# Designing a minibinder against aspartate racemase

The target is an aspartate racemase from Veillonellaceae, an enzyme that interconverts L- and D-aspartate. The site combines helices rich in charged side chains with a more hydrophobic stretch of loop and strand.

Target sequence: MKKLGLIGGIGPESTLLYYKKITERVYKRENLFPPLLIESLDVHRVLSYCGQKDYAGLTAYLDKGITNLVAGGAQVVAMTGNTPHIVFDKLSEKSHVPLVSSVAVTAHYVAEQGLKRPLLLGTLFTMREDFFKKAFRDKGIEAIVPEEADQLKVHKFIEKELEAGSITETAQKYFSNLVEEMIGSHHIDTLILGCTELPILFKTMNISVPVVDVTDVHVEALIKAVTE

Our 82-residue binder meets this surface with two helices and the loop between them.

Starting binder: MTREELLAEIERKKEEFARFLERLAEKQAEVERLARAEGPFDTPEERAFIAWRGQQLGKFKEVRERNFREEIAEIERQLARL

Folding the sequences together gives this model.
Amino acid sequence: MKKLGLIGGIGPESTLLYYKKITERVYKRENLFPPLLIESLDVHRVLSYCGQKDYAGLTAYLDKGITNLVAGGAQVVAMTGNTPHIVFDKLSEKSHVPLVSSVAVTAHYVAEQGLKRPLLLGTLFTMREDFFKKAFRDKGIEAIVPEEADQLKVHKFIEKELEAGSITETAQKYFSNLVEEMIGSHHIDTLILGCTELPILFKTMNISVPVVDVTDVHVEALIKAVTE
Amino acid sequence: MTREELLAEIERKKEEFARFLERLAEKQAEVERLARAEGPFDTPEERAFIAWRGQQLGKFKEVRERNFREEIAEIERQLARL
Repeated sequence: MKKLGLIGGIGPESTLLYYKKITERVYKRENLFPPLLIESLDVHRVLSYCGQKDYAGLTAYLDKGITNLVAGGAQVVAMTGNTPHIVFDKLSEKSHVPLVSSVAVTAHYVAEQGLKRPLLLGTLFTMREDFFKKAFRDKGIEAIVPEEADQLKVHKFIEKELEAGSITETAQKYFSNLVEEMIGSHHIDTLILGCTELPILFKTMNISVPVVDVTDVHVEALIKAVTE
Repeated sequence: MTREELLAEIERKKEEFARFLERLAEKQAEVERLARAEGPFDTPEERAFIAWRGQQLGKFKEVRERNFREEIAEIERQLARL
């Protein structure tokens, strides 16, 4: 089994989720614990670079972490957050080992299912910026996001309620109405959950199309990359 | 499109759908294996997530089956107009 390196801390809860899922599934499949390194970084610095649009600074910060993982023997590397994928191509050019993109593997997974009209929900940065939509476009798929007013509401729910661990009837009703309206009006055939807080909510709901958890798809791709 | 081209398109779509069903069956078997196995973080929450993932695979199948039937029906309508 190849040694996996994770750029973590971006955010910390996401990194814990990756560690738990990878360790659990590898143990269930192989009856062993995977060789794993975590380079824990500061999510506030990542968000600051993104807020300033300092992508050269973001690239340098993340590349240093990747370099440390490779020096520690990592043979496959991934970032445990979607936001930093805005600089993925630059990081991949610099890396001496394969990087596994969460957004690229998600686009591949949807394409593999023969689906073409994904609705993308996530943080405002994920829905507003092009990097996730470009990954779908590279597969001939146009990812759809809500109108800007709803993008702001989705982001607010994530920050105010879901990150605090709350699941409210208000959030359930809002997301159900938004998603089902868009399924009808935009012929959505799958829903993409682009942050780790959204699956907690959506598992309590019955959505009329298949729902894709980006973390789950990414974890499966990482396990495949270290076992093949 | 000619009659021959439309018939070939039907066969191509059938082959694509068959490959989808094979890949889906493999994913479903893996979900069932994970659901039955014991692990170090085997909590009610993780078991519920594995079950939810299995439900989403079922929904992928339903959507893809519907799309396949509609695609074939459209090609058959084009053939009937030749």

All structures and binding outcomes here are computed estimates, untested by experiment. Each mutant is made from, and compared with, the incumbent, meaning the best design so far. Edits are always to the binder.

## 1. K59Y

Problem: K59, on the second helix, hydrogen-bonds to target N206 and the I207 backbone, and lies against V209 and P210. Does K59Y hurt binding?

Solution: Yes, predicted binding suffers badly. The mutant has no reliable modeled placement, so contacts cannot explain why. Perhaps a rigid ring cannot follow lysine's path along this target loop.

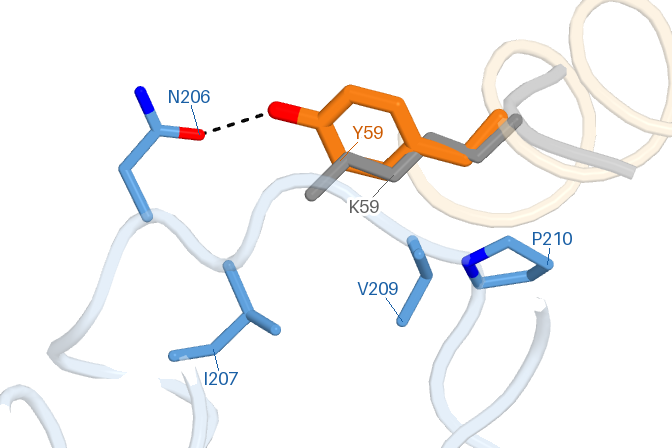
K59Y beside target N206, I207, V209 and P210, with the old side chain gray, the new one orange and target residues blue. Here and below, any dashes link polar atoms that lie close in one sampled model; a bond that most other predictions lack is treated as absent in the text.

## 2. E38R and K59L

Problem: E38, in the binder's loop, only grazes target Y27 and K28, while K59 hydrogen-bonds to target N206 and I207. Is the E38R/K59L mutant predicted to bind more strongly?

Solution: No, it appears weaker. R38 finds no lasting partner, and L59 touches only target P210. The lost hydrogen bonds are a likely cause, though the edits are not separated.

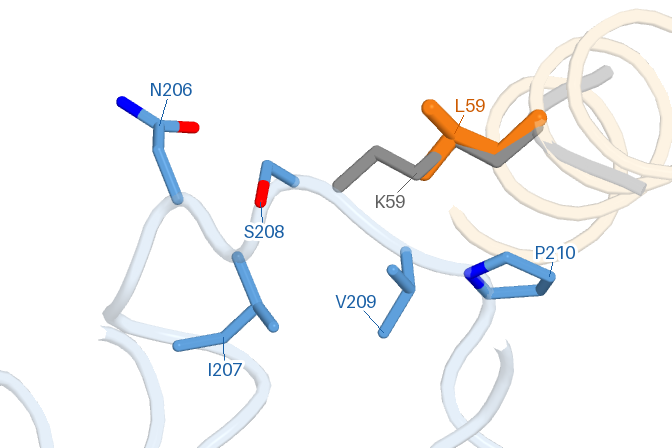
K59L beside target N206 through P210.

## 3. F60Y

Problem: F60, on the second helix, nestles among target Y109, Q113, L115, P210 and V212. Would F60Y make a stronger or a weaker candidate?

Solution: Weaker, the prediction suggests. Tyrosine gains a hydrogen bond to target Y109 but loses Q113 and V212. This largely hydrophobic patch may accommodate the added hydroxyl poorly.

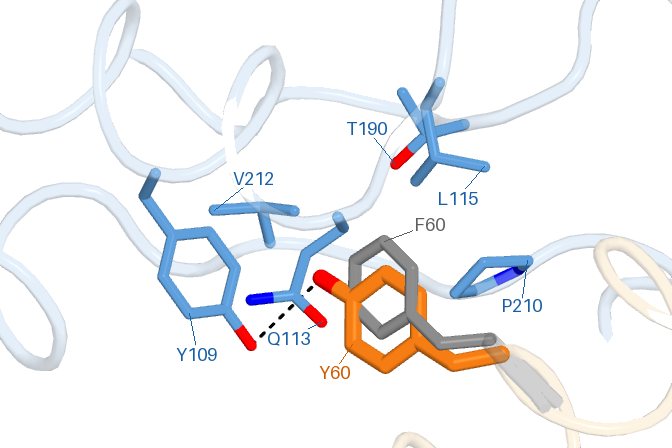
F60Y among target Y109, Q113, L115, P210 and V212.

## 4. F41Y and R53N

Problem: Loop residue F41 touches target K20, T23 and E24. R53, on the second helix, forms salt bridges with target D216 and E220 but sits near positive R25 and R29. Do F41Y and R53N reduce binding?

Solution: No, predicted binding holds, and the incumbent stays. Y41 loses target T23 but keeps its backbone hydrogen bond to E24, while N53 hydrogen-bonds to target D216. Reduced repulsion may offset the lost salt bridges.

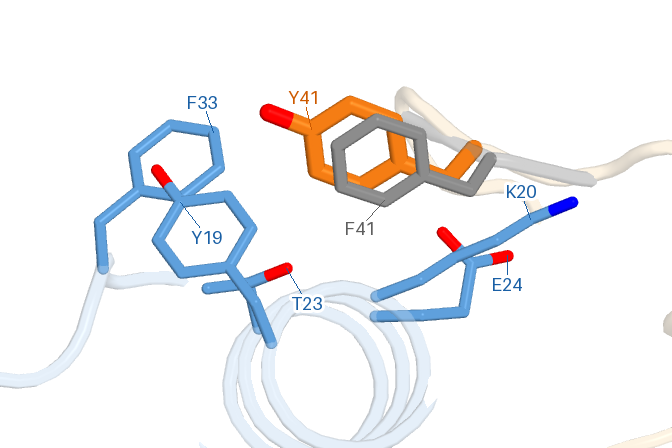
F41Y near target K20, T23 and E24.

## 5. F49L and R53F

Problem: F49, on the second helix, rests on target K203, D213 and D216, and R53 pairs with target D216 and E220. Do F49L and R53F hurt binding?

Solution: Yes, modeled binding weakens. L49 keeps only target K203, and F53 has no stable contact. Nonpolar side chains probably suit this charged patch poorly, though neither edit can be blamed alone.

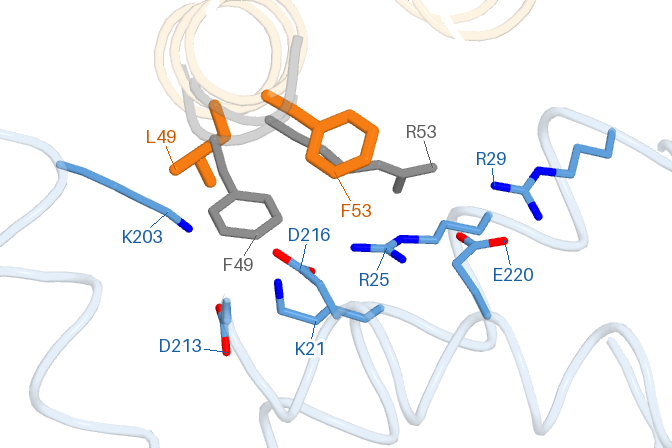
F49L and R53F near target K203, D213, D216 and E220.

## 6. K27D

Problem: K27, on the first helix, leans on target Y109 and forms a salt bridge with E112. Is the K27D mutant predicted to bind more strongly?

Solution: No, it appears comparable and is not kept. The short aspartate makes no persistent contact, suggesting that lysine's interactions here contribute little.

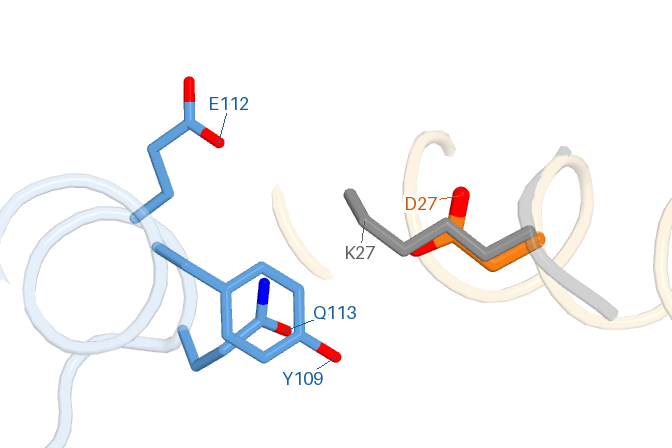
K27D near target Y109, E112 and Q113.

## 7. Q56Y and L57Q

Problem: On the second helix, Q56 touches target V211 and hydrogen-bonds to its backbone, while L57 just brushes target Y109. Would Q56Y with L57Q make a stronger or a weaker candidate?

Solution: Far weaker, by prediction. No dependable arrangement emerges, so the new contacts are unknown. Losing glutamine's bond to the target strand could matter, but so could L57Q.

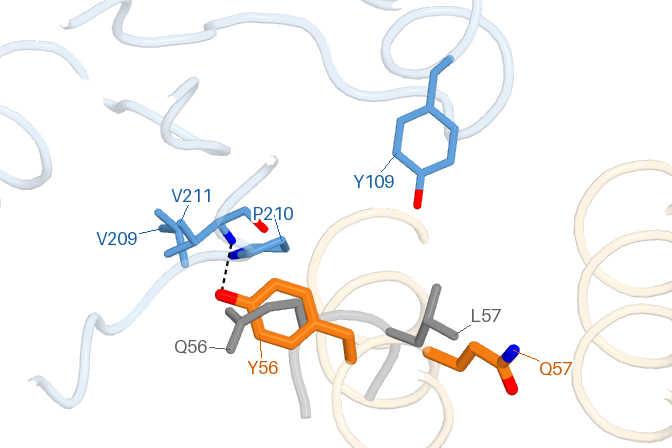
Q56Y and L57Q near target Y109, V209, P210 and V211.

## 8. W52F

Problem: W52, on the second helix, lies against target K203 and V211. Does W52F reduce binding?

Solution: No, computed binding holds, and the incumbent stays. Phenylalanine keeps both contacts and adds target F202, so a smaller aromatic ring seems sufficient.

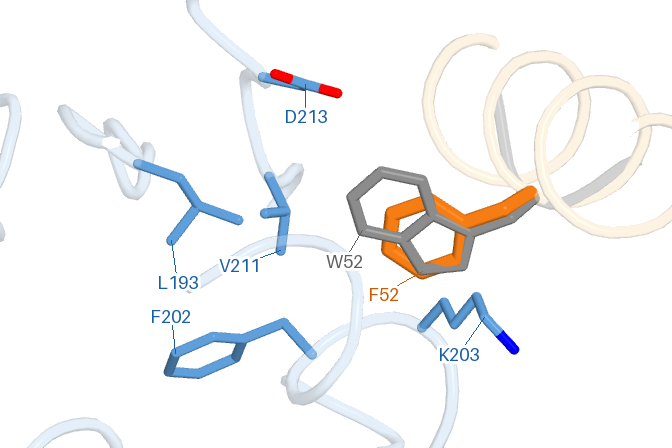
W52F beside target F202, K203 and V211.

## 9. F49D

Problem: Recall that the ring of F49 rests on target K203, D213 and D216. Does F49D hurt binding?

Solution: No, it is predicted to help, and this mutant becomes the incumbent. D49 forms salt bridges with target K21 and K203, which plausibly outweigh repulsion from nearby D216. Elsewhere, binder E46 now touches target E24.

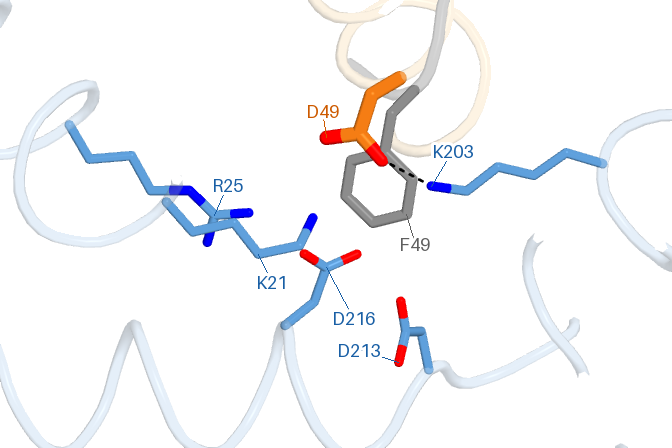
F49D among target K21, K203, D213 and D216.

## 10. P40H

Problem: P40, in the binder's loop, sits against target E24, Y27 and F33. Is the P40H mutant predicted to bind more strongly?

Solution: No, it appears weaker. Histidine retains only target Y27, and binder L34 and A37 lose interactions with target K28. Proline's rigidity may hold the loop in a shape that fits this helix.

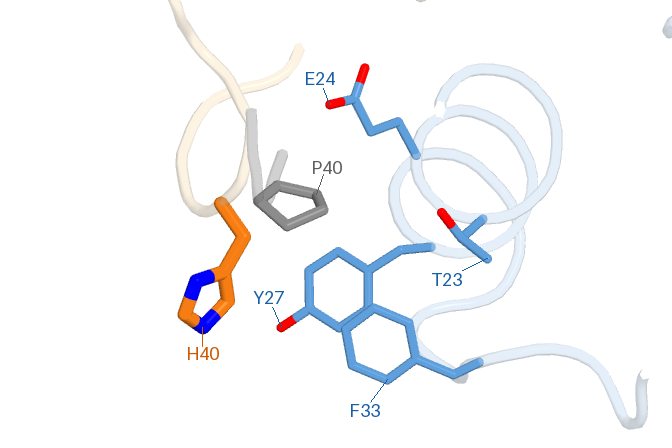
P40H near target E24, Y27 and F33.

## 11. L34Q and R36A

Problem: Near the first helix's end, L34 touches target K28 and R29, and its backbone hydrogen-bonds to K28. Binder R36 has no regular target partner. Would L34Q with R36A make a stronger or a weaker candidate?

Solution: Stronger, the prediction suggests, so both join F49D in the incumbent. Q34 keeps the interactions with target K28, A36 makes no lasting contact, and binder R53 no longer sits near target R29. Less repulsion may help, but the contacts neither clearly explain the gain nor single out one edit.

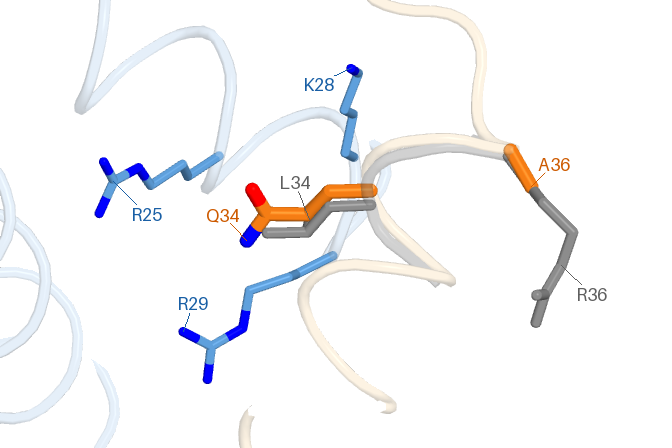
L34Q and R36A with target R25, K28 and R29.

## 12. Q56F and K59R

Problem: Q56 hydrogen-bonds to the backbone of target V211, and K59 to target N206 and the I207 backbone. Do Q56F and K59R reduce binding?

Solution: Yes, predicted binding falls sharply. R59 preserves lysine's hydrogen bonds, whereas F56 touches target V211 without bonding to it. Binder K27 also loses its contacts. Suspicion falls on Q56F, although arginine's bulk could contribute.

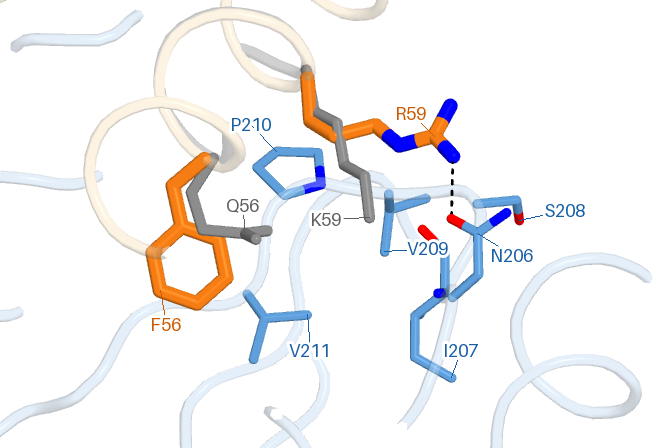
Q56F and K59R along target N206 through V211.

## 13. F60I

Problem: We return to F60, surrounded by target Y109, Q113, L115, P210 and V212. Does F60I hurt binding?

Solution: No, modeled binding improves, and F60I enters the incumbent. Isoleucine touches just target Q113 and P210, while binder R64 gains a hydrogen bond to the Q113 backbone. A smaller hydrophobic side chain may let the helix settle more favorably.

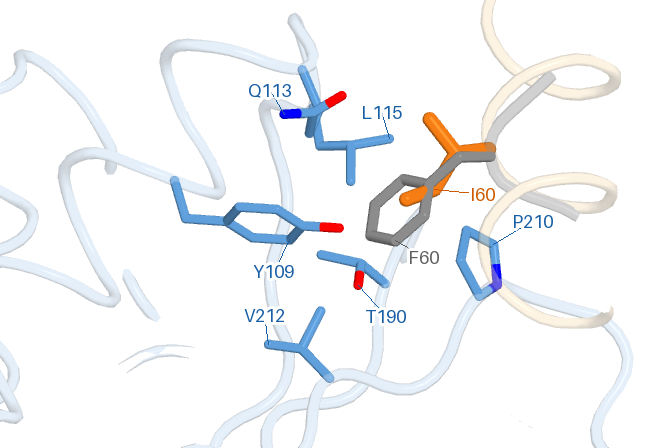
F60I among target Y109, Q113, L115 and P210.

## 14. E46R

Problem: In the incumbent, E46 on the second helix touches target E24, another negative residue. Is the E46R mutant predicted to bind more strongly?

Solution: No, it appears weaker. Arginine lies against target K28, trading one like-charged neighbor for another. Binder P40 loses target E24 and F33, and binder F41 loses target K20, so the long side chain may also disturb the loop.

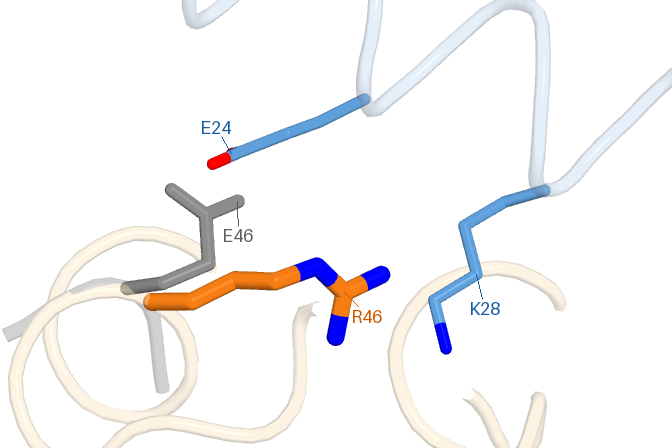
E46R near target E24 and K28.

## 15. K27E and D49N

Problem: K27 forms a salt bridge with target E112, as D49 does with target K21 and K203. Would K27E with D49N make a stronger or a weaker candidate?

Solution: Neither; it is predicted to be equivalent, so the incumbent stays. E27 hydrogen-bonds to target Y109 and Q113, and N49 to target K203. These bonds, with a restored salt bridge from binder R53 to target E220, may compensate for the lost charge pairs.

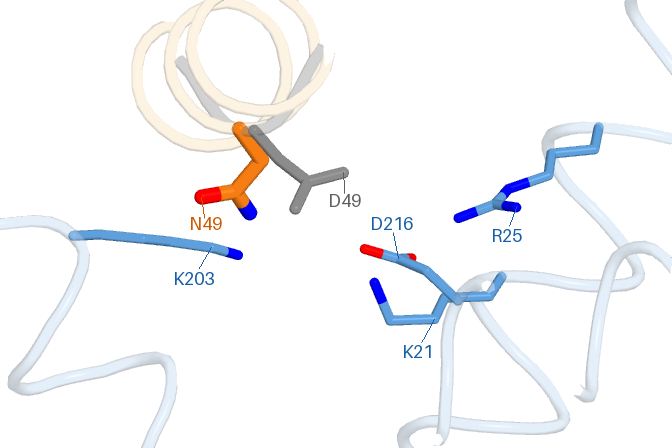
D49N near target K21, K203 and D216.

## 16. E46D

Problem: E46 still lies against the like-charged target E24. Does shortening it with E46D reduce binding?

Solution: No, predicted binding holds, and the edit is not kept. D46 gains a salt bridge with target K20 but remains near E24, which may limit any benefit.

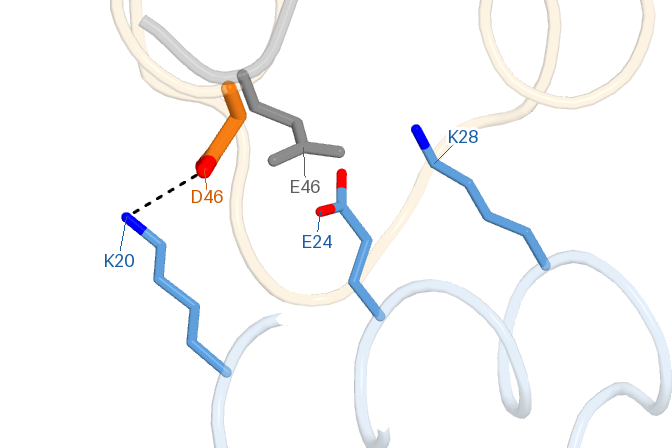
E46D near target K20, E24 and K28.

## What this target wants

The best design carries L34Q, R36A, F49D and F60I, and is predicted to bind far better than the starting binder.

Best design: MTREELLAEIERKKEEFARFLERLAEKQAEVERQAAAEGPFDTPEERADIAWRGQQLGKIKEVRERNFREEIAEIERQLARL

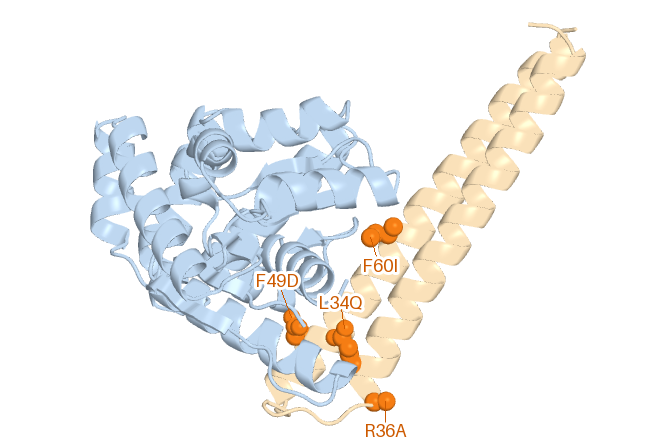
The whole complex, with the target pale blue, the binder pale orange and the side chains that differ from the start as orange spheres.

Along the binder's second helix, the predictions favor keeping Q56 and K59, which hydrogen-bond to the target's backbone at V211 and I207. Every mutant altering either fares worse, though only K59Y is tested alone. Position 60 does best with a compact hydrophobic side chain, and position 52 accepts tryptophan or phenylalanine. Position 49 favors aspartate facing the target's lysines, with asparagine comparable alongside K27E.

In the binder's loop, the predictions favor proline at 40, next to an aromatic residue at 41 that rests on the target helix. Position 46 does better acidic than as arginine, and position 53 seems to suit a polar side chain that reaches target D216. On the first helix, Q34 and A36 are favored as a pair, while position 27 tolerates charge reversal.

The modeled outcomes argue against aromatic rings at binder positions 56 and 59, tyrosine at 60, histidine at 40, and the nonpolar pairing of L49 with F53. They also caution against judging a side chain by how much it touches: I60 has fewer partners than F60, yet gives the better predicted binder.